# Minibinder variants against a CinA N-terminal domain

The binder covers an exposed β-strand and the neighbouring helical surface of its target, the CinA N-terminal domain (molybdopterin binding motif) from Lactobacillaceae. All structures and effects below are computed from a model of the interface, and none is measured.

Target sequence: MDYQKLITKLNKQHLTITAVESLTGGTFQSELVKVPEAGNTYLGGFITYATESKSKILGISEEFVDQYGVVGKLPATEMAIHARQILDTDISISFTGAAGPDKLEGYPVGTVFIGIADRRQSSAHEYHFNGDSSEIVTQACQQGIDLLLNY

Starting binder, 80 residues: GRIYARSNDKDLLQVNELPDGDIEVYEVLNKAPKLEDVVEGKIPEEVLALAREYKKHFNAKRVFVVYVYDGKYHIYEVEL

The predicted pose of the binder on its target:
Amino acid sequence: MDYQKLITKLNKQHLTITAVESLTGGTFQSELVKVPEAGNTYLGGFITYATESKSKILGISEEFVDQYGVVGKLPATEMAIHARQILDTDISISFTGAAGPDKLEGYPVGTVFIGIADRRQSSAHEYHFNGDSSEIVTQACQQGIDLLLNY
Amino acid sequence: GRIYARSNDKDLLQVNELPDGDIEVYEVLNKAPKLEDVVEGKIPEEVLALAREYKKHFNAKRVFVVYVYDGKYHIYEVEL
């Protein structure tokens, strides 16, 4: 994975980043901090694995969670927006989806939404990965890197 | 606002805040659209329902559906 390339890019651009991980459980952020210069750009982040933690940690309203759930383009967007706002970073990335073994909120296993937010824009991207939960998480993290490298 | 991603194989939601604070939302369809839908700007009912939710949730001034066909964006404002 190209975590070194991402950190190098963000450092050159003087941009700060945070991340918020549900299904990926901290894997993205754990790999990111292994890069020597990560501390110049990565301000820390969030692991909002359980449904309740999205409200308690990120401040996403319980009404939103009741209406839209925690998996989807809207949840991924709001996770990224709230994370960015809390740490006041230039960029945030979010990961939410169904890593299995059971589907989640009607989404098949392997369905992953990745959100990105900056100060003026946000987006959410839908992907479908094959494999067991570990392989889904690995692919999601790689896809997150690819999105950020092309940002 | 600019459409952030040009992923041809994935659905995309893009939310842009304009300088005046107004919000525009773009739903980029990554499914293979029928040519007639692209030319005439036909929006499936399930996408219209989604556009209504986007408008409400983001308090958006405008919601657009974007078809990506033959390497070009075909952008249609949804009347809500």

The binder's first strand pairs with the target through backbone hydrogen bonds, from binder D11, L13, V15 and E17 to target E126, A124, S122 and R120, respectively. Its second helix lies against target F64, Y68, L74, T77 and E78. Each mutant is compared with the template, the best design up to that point, beginning with the starting binder.

1. R2Q/E53I scores far below the template. In the template, binder R2 grazes target Q121 from the N-terminal loop, and E53, on the second helix, hydrogen-bonds to target Q67 and Y68. Isoleucine cannot make those bonds, but the mutant has no reliable placement on the target, and neither mutation can be blamed alone.

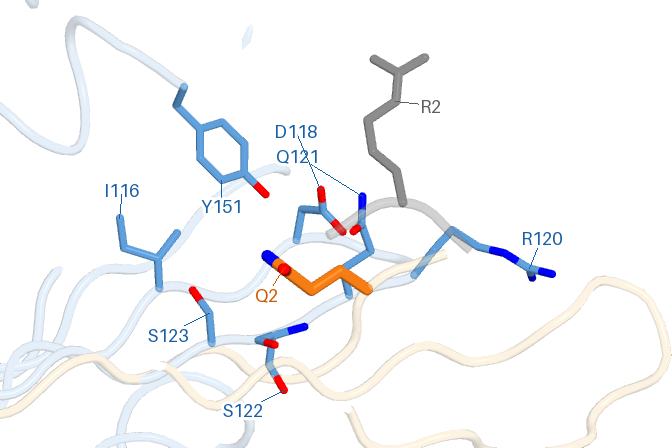
R2Q on the template pose near target R120 and Q121, with the old side chain gray, the new one orange and target residues blue. Throughout, dashed lines are the polar contacts of just the one model drawn; some don't hold up in repeat predictions, and the text doesn't count them.

2. E27I/H57G is predicted to impair binding severely. Binder E27, on the second strand, forms a salt bridge with target K73, while H57, on the second helix, rests against target F64 and hydrogen-bonds to target E78. The mutations remove both the charge and the ring, and no convincing complex is predicted.

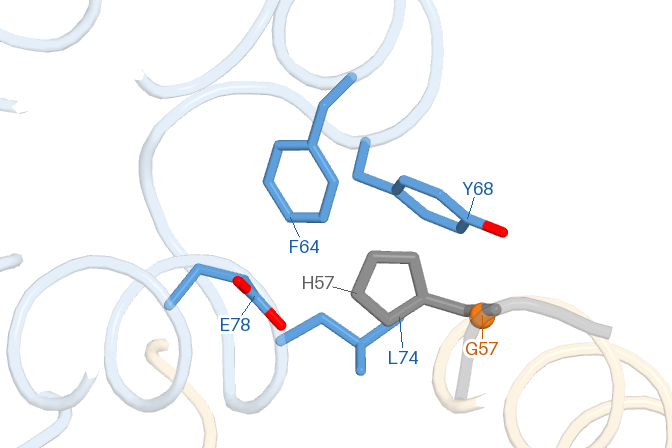
H57G on the template pose, facing target F64, Y68, L74 and E78.

3. D11S underperforms in silico. Binder D11 pairs its backbone with target E126, which brings two negative charges close together. Serine might be expected to ease that repulsion, yet the binder's position becomes uncertain. The contacts do not explain the result.

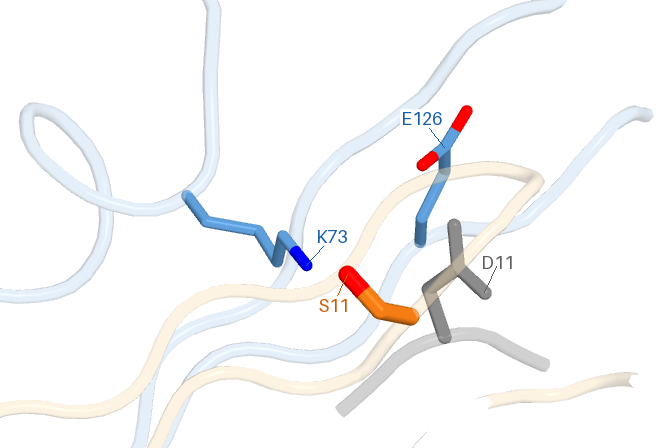
D11S on the template pose, with target K73 and E126.

4. K10Q/Y54R is predicted to be very harmful. Binder K10, at the start of the first strand, lies against target E126 and Y127, and helical Y54 of the binder covers target L74. Arginine is plausibly a poor substitute for an aromatic ring against leucine, though there is no dependable structure and K10Q may also contribute.

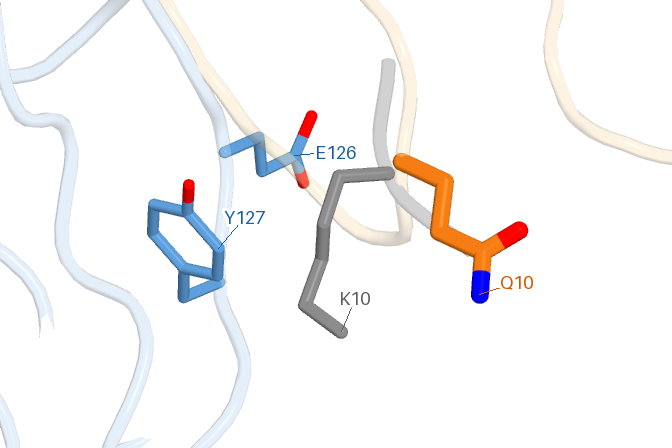
K10Q on the template pose, beside target E126 and Y127.

5. L13E/E27I/E53D falls far below the template. Binder L13 and E27 both engage target K73, one by nonpolar contact and the other by charge, and the mutant swaps their chemistries. It also shortens the side chain that reaches target Q67 and Y68. With no clear docking, these effects cannot be separated.

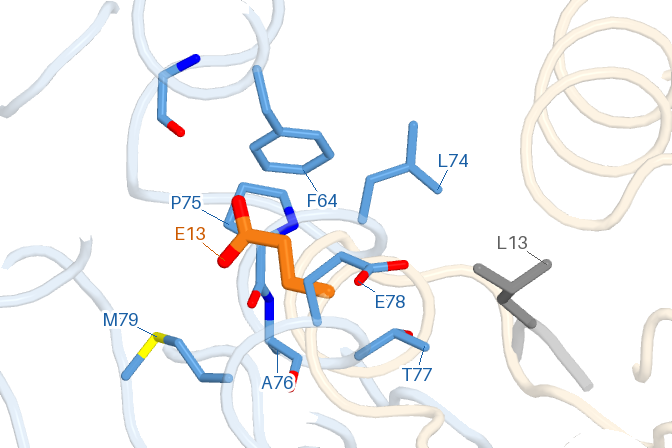
L13E on the template pose, with target L74, T77 and E78.

6. H57D on its own greatly impairs predicted binding. Aspartate gives up the ring that sits against target F64 and would put a negative charge beside target E78, the histidine's hydrogen-bond partner. Lost packing and charge repulsion are both likely reasons why the binder no longer settles into a clear position.

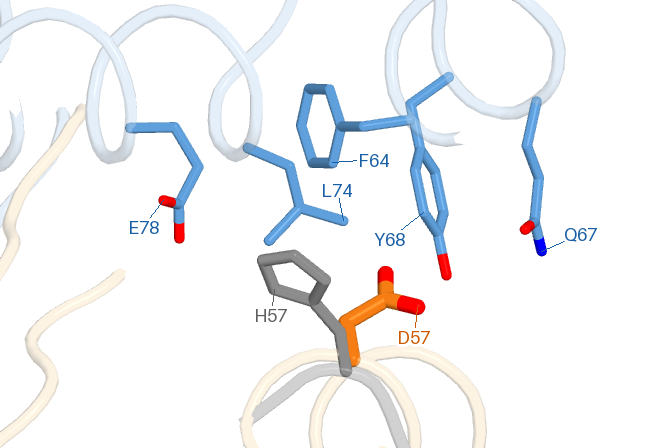
H57D on the template pose, among target F64, Y68, L74 and E78.

7. D11R/V15S/P19G underperforms by a wide margin in silico. Arginine could in principle complement target E126. However, binder V15 pairs with target S122, and serine favors a strand less than valine does, while glycine may loosen the loop where binder P19 brushes target R120. The modelled complex is too uncertain to test these ideas.

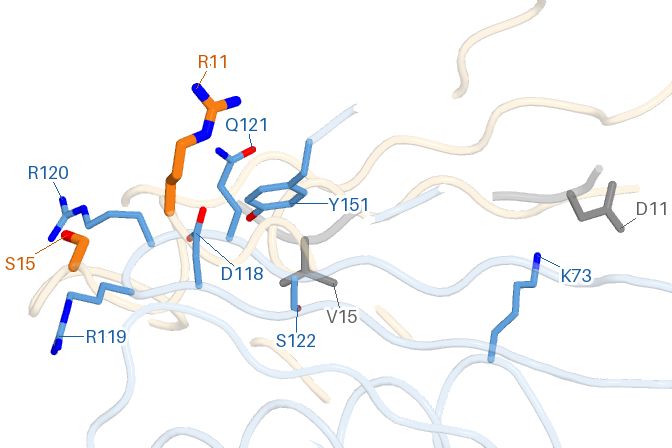
D11R and V15S on the template pose, with target K73, R120 and S122.

8. A5Y/D11E/V15A scores far lower than the template. Binder A5 is a loop residue with no lasting target contact, and glutamate at position 11 keeps the negative charge near target E126. Alanine may weaken the strand opposite target S122, but no trustworthy arrangement emerges to show it.

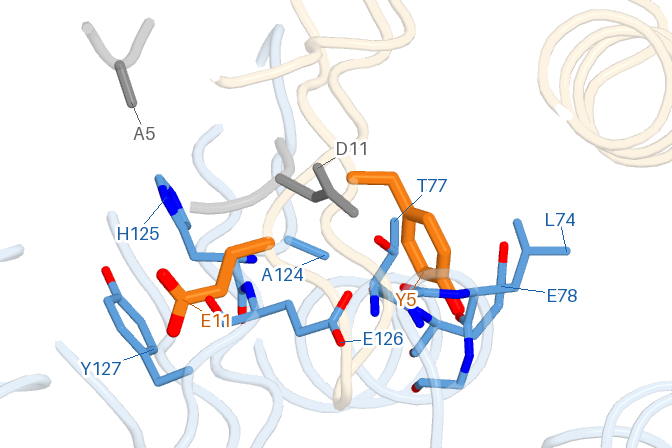
D11E and A5Y on the template pose, with target K73, H125, E126 and Y127.

9. L12V is predicted to improve binding and becomes the template. Binder L12 leans on target H125 from the first strand, whereas the smaller valine only skims target K73, A124 and H125. Added contact therefore does not explain the gain. The preference of β-branched side chains for strands is one possible reason.

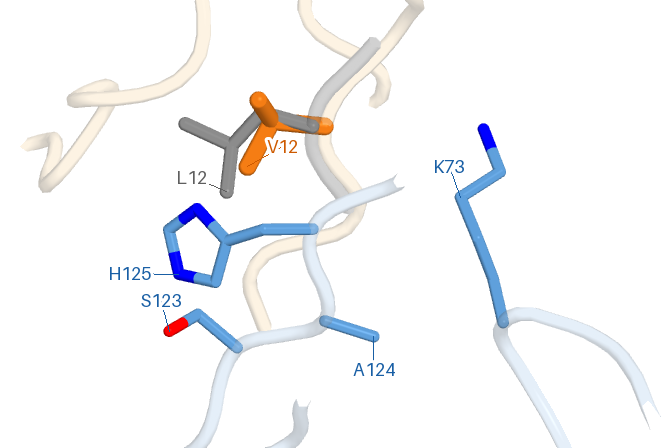
L12V beside target K73, S123, A124 and H125.

10. Q14L is predicted to do substantial harm. Binder Q14, in the middle of the first strand, hydrogen-bonds to target Q121. Leucine is similar in size but has no polar group, and the mutant cannot be placed reliably. This single change suggests that the amide matters here.

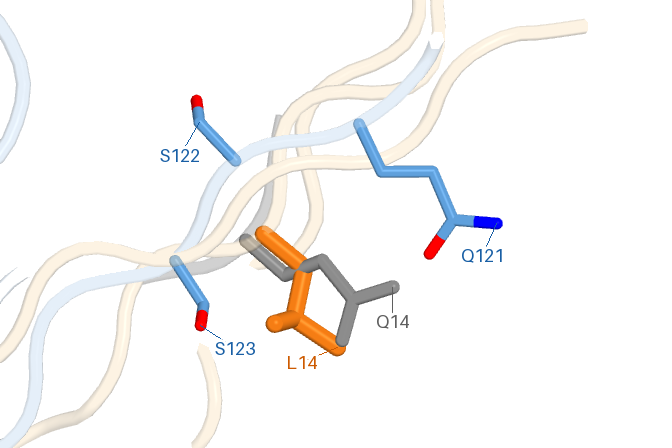
Q14L on the template pose, opposite target Q121, S122 and S123.

11. V15L/N16D strongly underperforms the template in silico. Leucine removes the β-branching opposite target S122, and aspartate adds a charge where binder N16 lightly meets target R120 and Q121. Poorer strand pairing would fit the other replacements of binder V15, although the binding mode is unresolved.

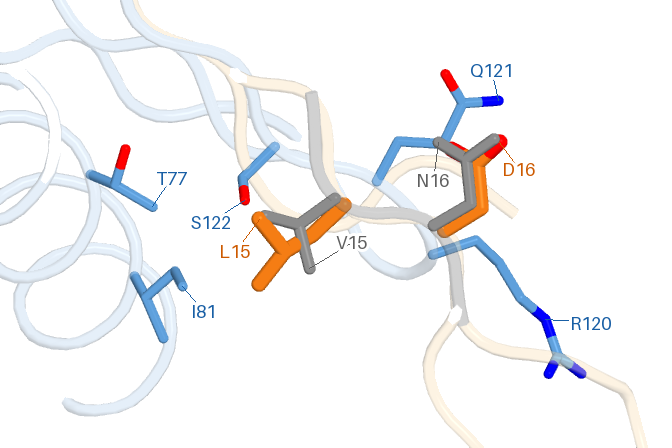
V15L and N16D on the template pose, near target R120, Q121 and S122.

12. Y4W/L13M/E27W scores far below the template. Binder Y4 has no persistent target contact at this stage, while binder L13 and E27 both meet target K73. Tryptophan at position 27 cannot form the salt bridge and may crowd the site, but the predicted geometry is too doubtful to single out a cause.

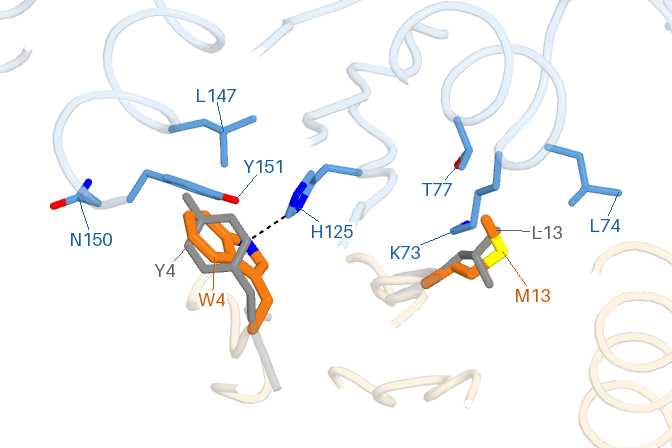
L13M and Y4W with target K73, L74, L147 and N150.

13. D9V/D11S greatly improves predicted binding, and both mutations enter the template. Binder D9 only grazes target E126, Y127 and H128 from its loop, whereas valine settles against the Y127 ring. Binder D11 makes only light contacts in the V12 template, but serine hydrogen-bonds to target K73 and E126 and pairs with the E126 backbone. Binder Q14 also gains a bond to the backbone of target S122. Removing two negative charges near a glutamate probably helps. Since D11S alone is unfavorable in mutant 3, any benefit from it seems to depend on binder V9, V12 or both.

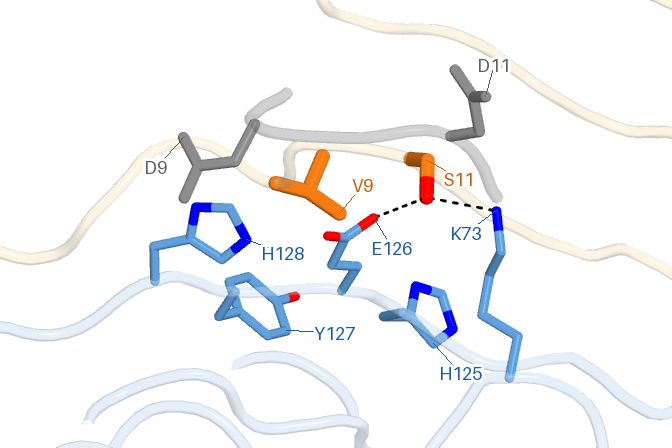
D11S and D9V with target K73, E126, Y127 and H128.

14. L13I/V15N is predicted to be highly damaging. The two positions pair with target A124 and S122 through the backbone. Isoleucine changes the shape presented to target K73, and asparagine is a poor strand former. Either could disturb the pairing, and the model finds no well-defined complex.

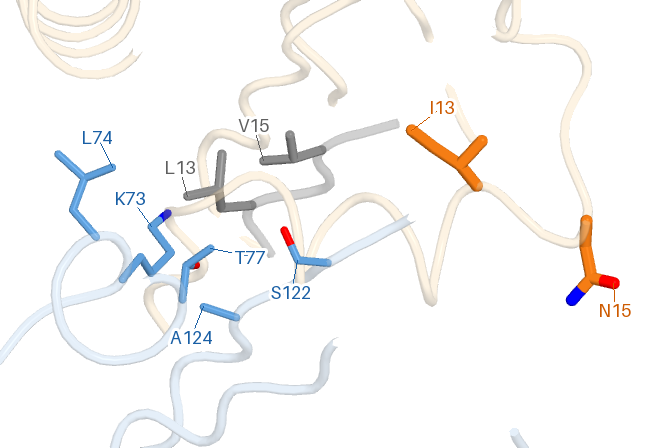
L13I and V15N on the template pose, with target K73, S122 and A124.

15. R6P/V9T/E53I outperforms the template in silico and replaces it. Binder T9 keeps valine's contact with target Y127, adds a hydrogen bond to it and reaches target H125. Binder I53 rests on target Y68, which the glutamate by now hardly reaches. Binder P6, like the arginine before it, has no steady partner but may stiffen the loop. Along that loop, binder G1 and R2 gain hydrogen bonds to target Q121 and N150, and binder Y4 meets target L147, while binder Q14 loses its bond to target S122. The credit belongs to the three mutations as a set.

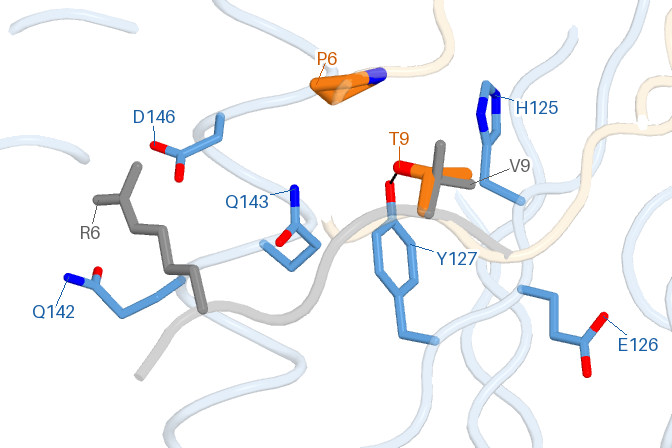
V9T and R6P near target H125, Y127, Q143 and D146.

16. R2L/L13R scores far below the new template. Binder R2 now hydrogen-bonds to the backbone of target N150, which a leucine side chain cannot do. Binder L13 lies against target K73 and L74, where arginine would bring like charges together. Both explanations are inferences, as the mutant lacks a credible bound position.

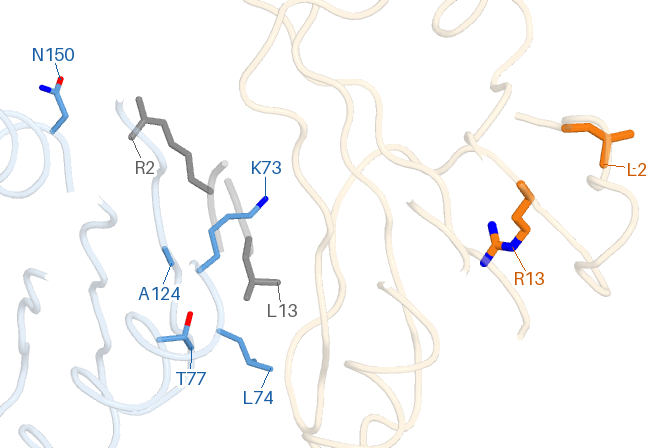
L13R and R2L on the template pose, with target K73, L74 and N150.

17. Y4R/I53E is predicted to impair binding. Binder Y4 lies on target L147 and N150 and hydrogen-bonds to the latter, while arginine finds no lasting contact. Glutamate at position 53 trades packing on target Y68 for a hydrogen bond. The links from binder R2 to target N150 and from binder K31 to target E126 also disappear. New contacts from binder Q14 and N16 apparently do not compensate.

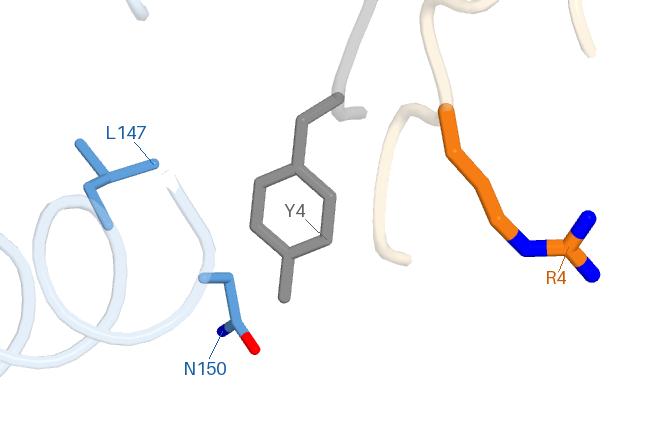
Y4R beside target L147 and N150.

18. L13Q is predicted to be harmless, scoring about level with the template, and is not carried forward. Glutamine keeps the contact with target K73 and the backbone bond to target A124, and exchanges packing on target L74 for a hydrogen bond to target T77. The gains and losses appear to cancel.

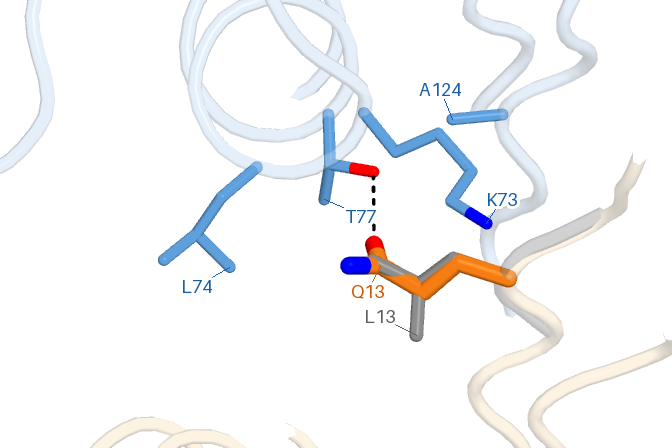
L13Q among target K73, L74, T77 and A124.

19. N8M/E17Y/E27Q scores about the same as the template, which stays in place. Binder N8 contacts target Y127 and Q143 from the loop, whereas methionine turns to target F129. Binder Y17 keeps the backbone bond to target R120 and adds contacts with target Q121 and S122. Binder Q27 loses the salt bridge to target K73, so that bridge is either dispensable or offset by the other mutations.

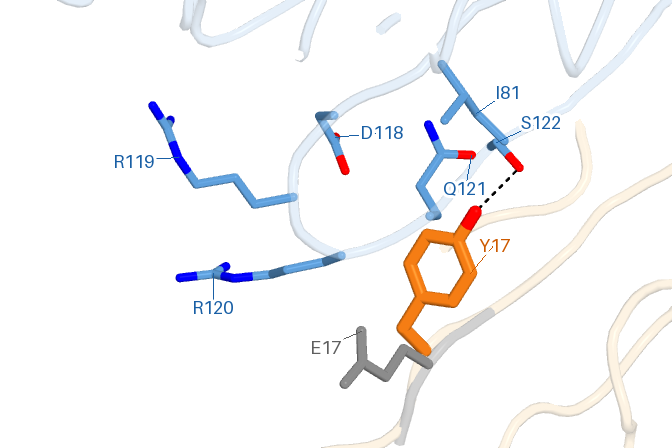
E17Y near target R120, Q121 and S122.

The best design overall is mutant 15, which scores far above the start and differs from it by R6P/D9T/D11S/L12V/E53I. Its interface is predicted with confidence.

Final binder: GRIYAPSNTKSVLQVNELPDGDIEVYEVLNKAPKLEDVVEGKIPEEVLALARIYKKHFNAKRVFVVYVYDGKYHIYEVEL

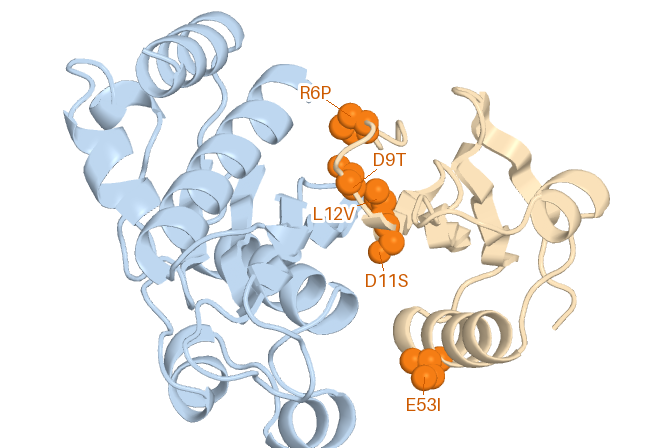
The whole final complex, with the target pale blue, the binder pale orange and side chains that differ from the start as orange spheres.

Against this target, the predictions favor a binder strand that pairs along target R120 to E126. On that strand they prefer valine to leucine at position 12, and glutamine to leucine at position 14, opposite target Q121. Binder position 13 accepts leucine or glutamine against target K73. Binder V15 is best retained, since every mutant replacing it scores far lower, although each also carries other changes.

Near target E126 and Y127, the predictions favor small uncharged side chains in combination: threonine or valine at binder position 9 together with serine at 11. The best design also lays binder Y4 on target L147 and N150. Its helix covers target F64, Y68, L74 and T77 with I53, Y54, H57 and F58, and the histidine hydrogen-bonds to target E78.

The clearest changes to avoid are aspartate at binder position 57 and leucine at 14. Charged residues at 13 and arginine at 4 or 54 are also suspect, though they appear only in combinations. Context matters throughout, as D11S and E53I each occur in both a lower-scoring mutant and the best design.